# Antibody recognition of a PTS EIIB type-2 domain

The target is a PTS EIIB type-2 domain-containing protein from Bacilli.

Target sequence: MNILTVCGMGSGSSLILKMNVDEILEAEGRDAEVEACDIGSVGAHSADLILATRDFKDPLEEYSVDKIFLGNVVDKVAIKKELDKYFEGKGN

Starting antibody Fv, numbered sequentially along each chain: VH: EVQLVESGAEVKKPGSSVKVSCKASGYDFLDGVIHWVRQAPGQGLEWMGGIIPYLDKAYYAQKFQGRVTITADESTSTAYMELSSLRSEDTAVYYCAREDVNSREPFDVWGQGTTVTVSS VL: QSALTQPASVSGSLGQSVTISCTGTSSDVSNLNYVSWYQQHPGKAPNLMIYETFRASGVSNRFSGSKSGNTASLTISGLQAEDEADYYCSSYLGMMTWVFGGGTKLTVL

Here is the predicted structure of the unmutated complex.
Amino acid sequence: MNILTVCGMGSGSSLILKMNVDEILEAEGRDAEVEACDIGSVGAHSADLILATRDFKDPLEEYSVDKIFLGNVVDKVAIKKELDKYFEGKGN
Amino acid sequence: EVQLVESGAEVKKPGSSVKVSCKASGYDFLDGVIHWVRQAPGQGLEWMGGIIPYLDKAYYAQKFQGRVTITADESTSTAYMELSSLRSEDTAVYYCAREDVNSREPFDVWGQGTTVTVSS
Amino acid sequence: QSALTQPASVSGSLGQSVTISCTGTSSDVSNLNYVSWYQQHPGKAPNLMIYETFRASGVSNRFSGSKSGNTASLTISGLQAEDEADYYCSSYLGMMTWVFGGGTKLTVL
């Protein structure tokens, strides 16, 4: 499974979000590749899921890939909740 | 209101060090990255480095590696930039600037700048 | 100098349009990522105007940004006297590294 993270302007926020998602997925035993991506590069990637901050909702509308919009990249509890909800919807 | 307030102007001698503070208010300090950008008189902007307080991790421009140390104190919501082995070419205005980790706007809030004068 | 090249100066008459370019000049900036534009009036801190192709909050729609290949452009339409300032582009090079262009002085005639 390929996951793109689209957040911040590709600096500290990208590291934070990728690290938090990697930690959550590892703790849950899920096998996924997580790659940070700027908004201009999204079309060059093959992805099953996009995690983005809410500011990217409109720019990402043109892509049909599944999307999760996050309020705060440092809130691991909220990020885990959204990921768990998504994977339960997929049948685990 | 988000604000970055920098310490006052400094006059330094060559070979000494300077430490500039940047106190943040109006947001959760861990939700931002603090960057340091300088501008010599009549010159352009030059990125020096930054710190991610959430990770307690600093990054530096190659030009300044070994001379600059950037730190943060979460308890006071303050970032610091220390530049050592000062020389006249280090005379500049030193800005701190915030990157909000949840916004797509980089460097959205700037301090007013700290003038550092290095004179012999 | 800088890994981002900007013209040193541009000028335009009141009410006209100008375009300021920002071009990557090394292998480290062969892809312009997270380009942003800053306006700086004399004696003041820089002010964010454009990030990628979007306007920063509160910025007039006279300012627009575009990007094609290794070149980003800032266009200012309907030039006004207060637009006279220095303009800087910035790009993210990866690994927490940022770079600024050398700056462009805009003169309004």

Every structure here, and every verdict on binding, comes from computation rather than measurement.

## 1. Heavy I52N and heavy R104Y

Together, heavy I52N and R104Y are expected to hurt binding severely, so the starting design remains the incumbent. In it, heavy I52 lies against target G12 and I16, and heavy R104 against target D55 and F56. The mutant cannot be placed reliably. A polar amide may suit target I16 poorly, but either mutation could be responsible.

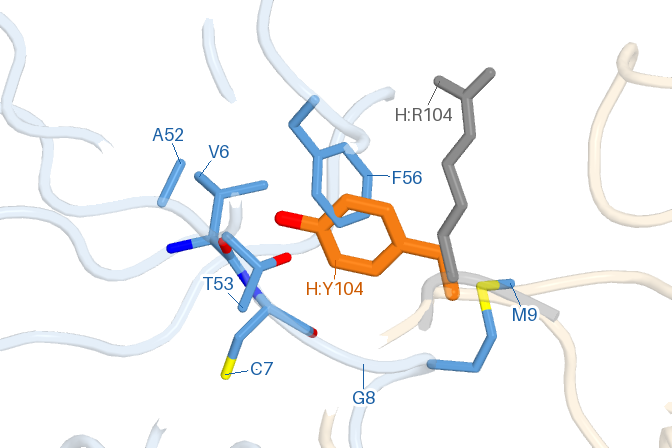
Heavy R104Y laid onto the starting pose near target C7, M9, T53 and F56, with the old side chain gray, the new one orange and target residues blue. Only one of the repeated predictions is pictured each time, with dashes for its possible hydrogen bonds; some don't hold up in repeat predictions, and the text doesn't count them.

## 2. Heavy R104Y and light Y34I

Pairing heavy R104Y with light Y34I is expected to make little difference, and neither is kept. The new tyrosine gives up target F56, retains D55, reaches C7 and G8, and hydrogen-bonds to T53. Light I34 keeps target M9 and D38 but loses G10. Gains and losses may cancel, and this tolerance casts suspicion on heavy I52N in mutant 1.

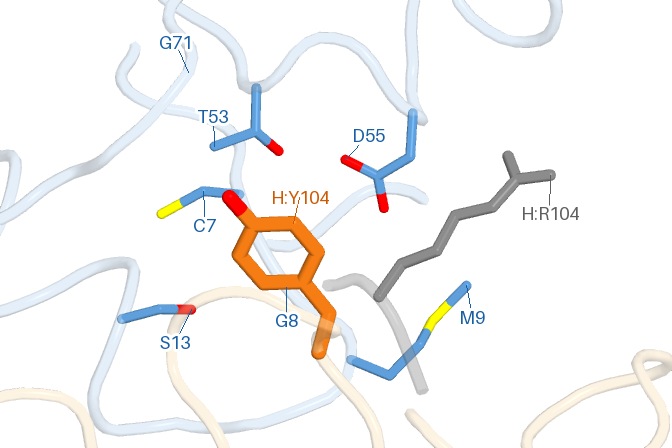
Heavy R104Y among target C7, G8, T53 and D55.

## 3. Heavy L55Y and heavy Y59W

Heavy L55Y with Y59W is expected to hurt, and the incumbent stands. Heavy L55 rests on target I16 and M19, while heavy Y59 only grazes target L15. The new contacts are uncertain, though larger rings may fit this nonpolar helical surface poorly.

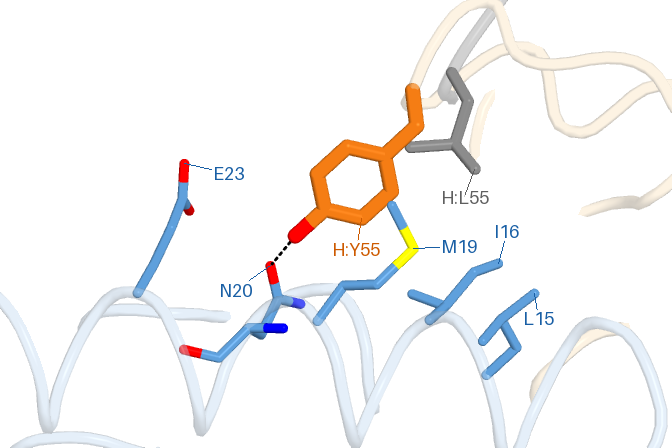
Heavy L55Y beside target L15, I16, M19 and N20.

## 4. Heavy S103L and heavy P106V

The mutant carrying heavy S103L and P106V is expected to hurt badly and is dropped. Heavy S103 brushes target G8, M9 and D55, and heavy P106 sits against M9. No dependable structure emerges. Losing proline's constraint might loosen CDR-H3, or leucine might crowd the space that serine occupies.

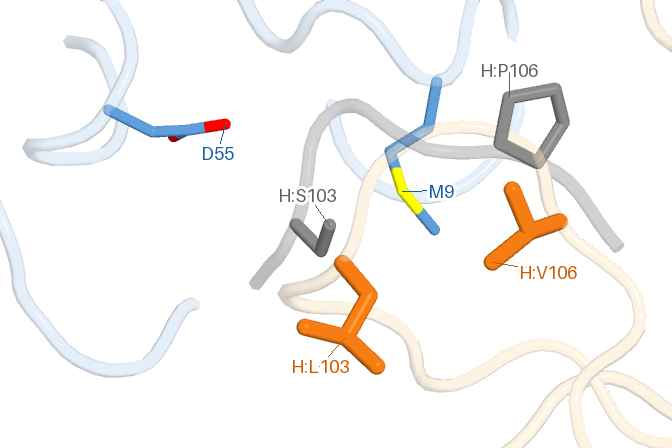
Heavy S103L and P106V with target M9 and D55.

## 5. Heavy Y54H

On its own, heavy Y54H is expected to hurt, so tyrosine stays. Its ring lies against target I16 and V74, whereas the histidine's position is unresolved. A smaller, more polar ring probably covers these branched hydrophobic side chains less well.

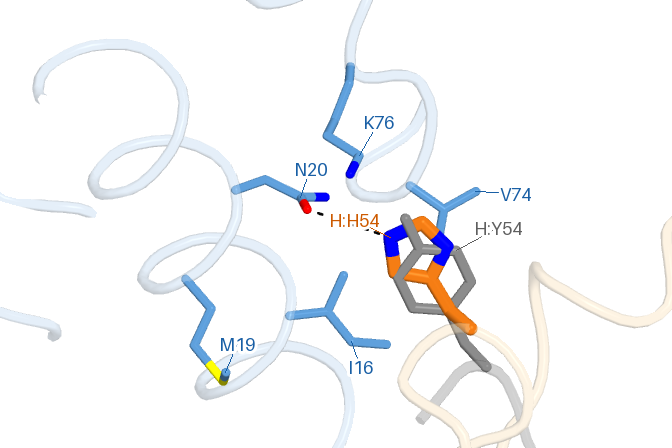
Heavy Y54H near target I16, M19, N20 and V74.

## 6. Heavy L55F and heavy Y59A

Combining heavy L55F and Y59A is expected to hurt, leaving the incumbent in place. A rigid ring replaces the leucine on target I16 and M19, and the tyrosine skimming target L15 is cut back to a methyl group. Without a trustworthy structure the cause is open, but the result echoes mutant 3.

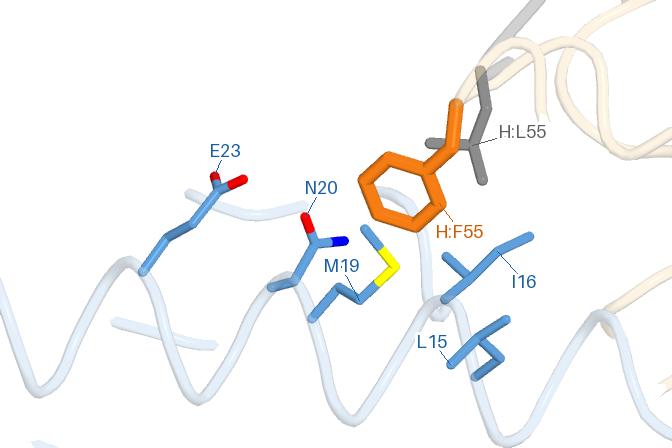
Heavy L55F alongside target L15, I16, M19 and E23.

## 7. Heavy D31N

Heavy D31N is expected to help, and this mutant becomes the incumbent. Aspartate and asparagine both make only glancing contact with target N72 and V74, so the local contacts do not explain the gain. Elsewhere, heavy L55 now reaches target L15. Removing a charge at the rim may let the neighboring loops settle more closely.

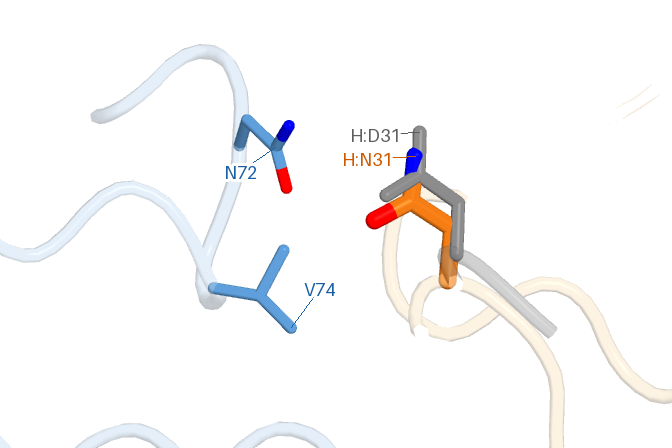
Heavy D31N next to target N72 and V74.

## 8. Heavy I52L and light Y92F

Introducing heavy I52L with light Y92F is expected to hurt, and both are discarded. Heavy L52 keeps target I16 and adds G12, while light F92 meets target G10 as the tyrosine does. Heavy E99 also gains a hydrogen bond to the target S11 backbone. These contacts give no evident reason for the decline.

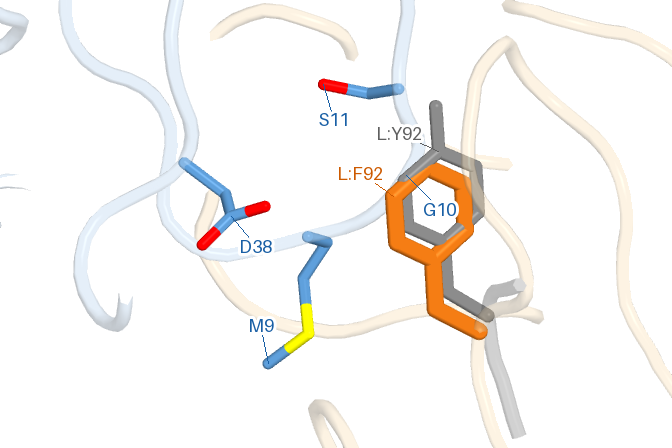
Light Y92F with target M9, G10, S11 and D38.

## 9. Heavy V33N and heavy E99I

Heavy V33N and E99I are jointly expected to help, and they join heavy D31N in the incumbent. Heavy V33 has no steady partner, but asparagine hydrogen-bonds to the target S11 backbone. Heavy position 99 trades glutamate's contact with target M9 for isoleucine's with S11.

Light M96 gains target G10 and G12, while heavy V101 loses its packing against target S13 and light Y34 loses target G8. The target loop plausibly prefers neutral partners to a partly buried carboxylate, though neither mutation can be credited alone.

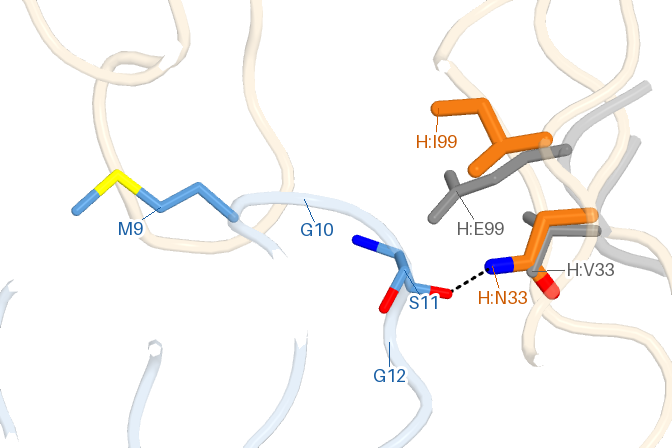
Heavy E99I and V33N around target M9, G10, S11 and G12.

## 10. Heavy Y54T and light Y92R

Heavy Y54T plus light Y92R is expected to hurt and is not retained. In the incumbent, heavy Y54 spans target I16, M19, N20 and V74 and hydrogen-bonds to N20. Threonine reaches only I16.

Light R92 keeps the tyrosine's contacts with target M9 and G10, adding a hydrogen bond to the G8 backbone and a salt bridge with D38. Losing the heavy-chain ring may outweigh these additions, consistent with mutant 5.

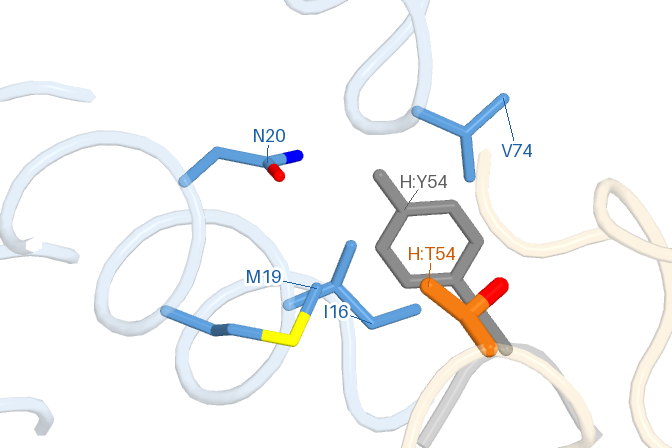
Heavy Y54T facing target I16, M19, N20 and V74.

## 11. Heavy N102F

The single mutation heavy N102F is expected to hurt, so the incumbent holds. Asparagine hydrogen-bonds to target N72 and the V73 backbone. Phenylalanine still touches N72 but can form neither bond, and heavy V101 loses contact with target V73. Added nonpolar surface seems a poor substitute for the amide.

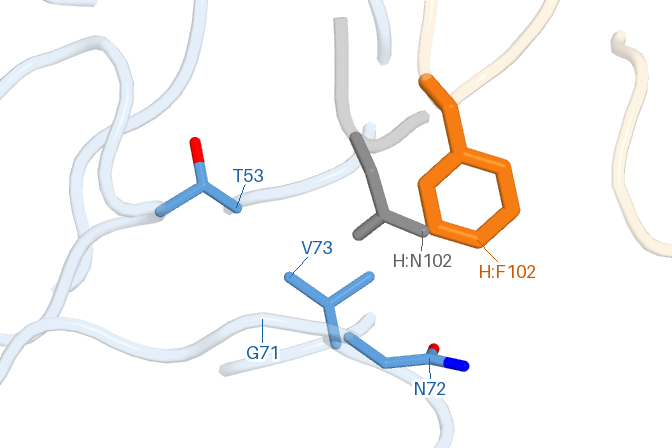
Heavy N102F near target T53, G71, N72 and V73.

## 12. Heavy N102F and light Y34M

When heavy N102F comes with light Y34M, the pair is expected to hurt greatly and is set aside. Both the amide bonding to target N72 and V73 and the light-chain ring against target M9 are removed, and the resulting arrangement is uncertain. The steeper decline than in mutant 11 suggests that methionine adds a cost of its own.

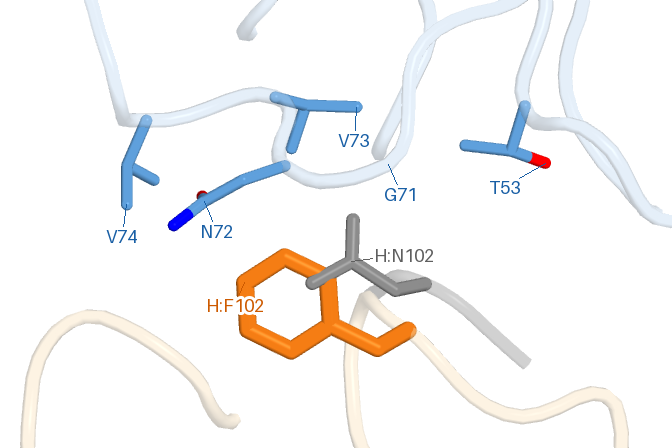
Heavy N102F beside target G71, N72, V73 and V74.

## 13. Heavy N33T and heavy L55F

Heavy N33T with L55F is expected to hurt sharply, and neither carries forward. Threonine scarcely reaches target S11 and loses asparagine's hydrogen bond to its backbone. Phenylalanine keeps target I16 and M19 but gives up L15. Heavy Y54 also loses packing against target N20, and light M96 against target G12. Disturbing loop and helix together may explain the size of the loss.

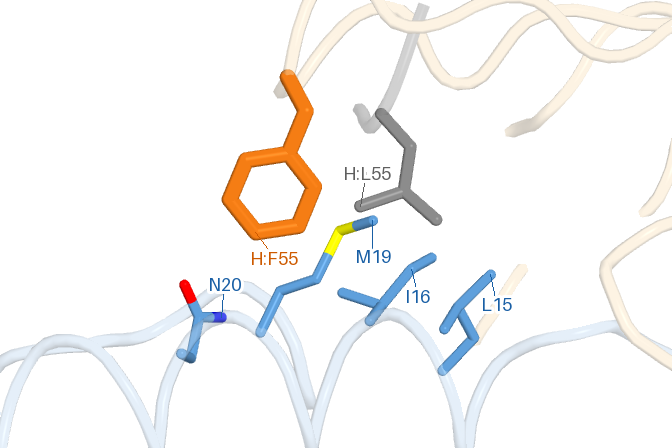
Heavy L55F with target L15, I16, M19 and N20.

## 14. Heavy N102S

Heavy N102S is expected to hurt severely, so asparagine remains. The complex cannot be modelled with confidence, but serine is probably too short to reproduce the bonds to target N72 and the V73 backbone. Read with mutant 11, this suggests that the site needs both reach and hydrogen-bonding ability.

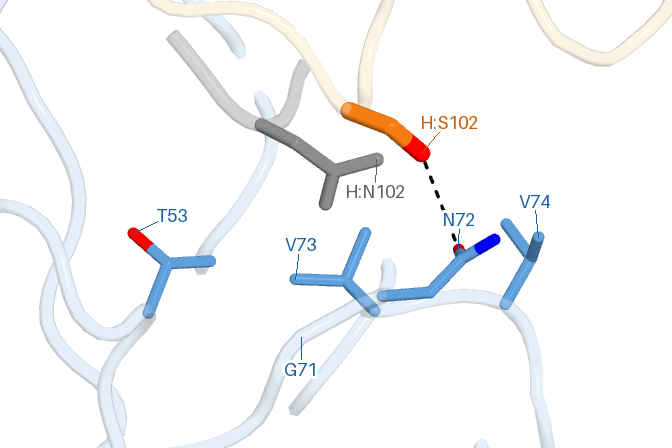
Heavy N102S among target G71, N72, V73 and V74.

## 15. Light Y92A and light W98Y

Light Y92A and W98Y together are expected to help greatly, and both enter the incumbent. Light W98 simply lies against target M9 and G10, whereas tyrosine hydrogen-bonds to the backbone of M9, G10 and S11. Light A92 keeps target M9 but releases G10. Light M95 gains target C7, L15 and C37, while light M96 loses its packing against target G10.

The smaller side chains may let CDR-L3 settle with the new hydroxyl against the target backbone, although their separate contributions are untested.

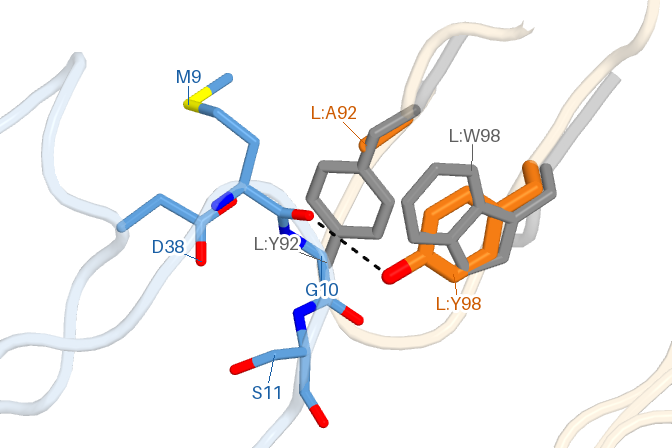
Light W98Y and Y92A around target M9, G10, S11 and D38.

## What this target wants from a binder

The best predicted design is mutant 15, carrying heavy D31N, V33N and E99I with light Y92A and W98Y. Its interface is modelled confidently, and it is expected to bind far better than the start.

Final sequence: VH: EVQLVESGAEVKKPGSSVKVSCKASGYDFLNGNIHWVRQAPGQGLEWMGGIIPYLDKAYYAQKFQGRVTITADESTSTAYMELSSLRSEDTAVYYCARIDVNSREPFDVWGQGTTVTVSS VL: QSALTQPASVSGSLGQSVTISCTGTSSDVSNLNYVSWYQQHPGKAPNLMIYETFRASGVSNRFSGSKSGNTASLTISGLQAEDEADYYCSSALGMMTYVFGGGTKLTVL

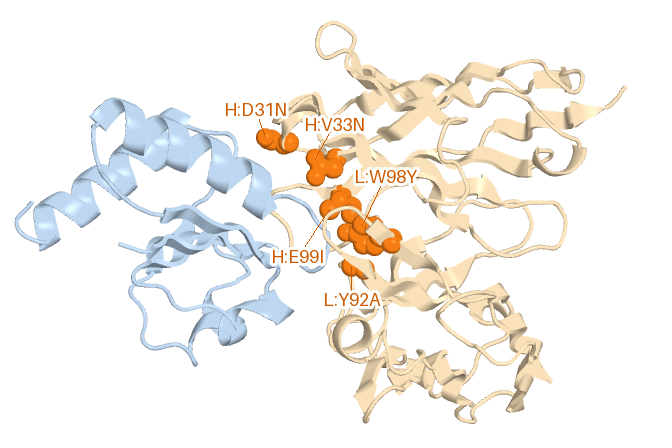
The whole final complex, with the target pale blue, the binder pale orange and side chains that differ from the start as orange spheres.

The predictions favor neutral hydrogen-bonding partners for the backbone of the target loop from M9 to S11. Heavy N33 and light Y98 supply them, accompanied respectively by nonpolar heavy I99 and small light A92. Light Y34 covers target M9 and I39, while light M95 and M96 close around target G12.

On the target helix bearing L15, I16 and M19, they favor aliphatic heavy I52 and L55, with heavy Y54 providing a broad ring and a hydrogen bond to target N20. Heavy V101 bridges target I16 and V73. Asparagine is preferred at heavy 102, where it bonds to target N72 and V73, and over aspartate at heavy 31. Heavy R104, against target D55 and F56, appears more open to replacement.

The predictions argue most directly against shrinking heavy Y54 or replacing the amide of heavy N102. On the evidence of paired mutations only, they also discourage aromatic rings at heavy 55 and changes to heavy N33, I52, S103 or P106.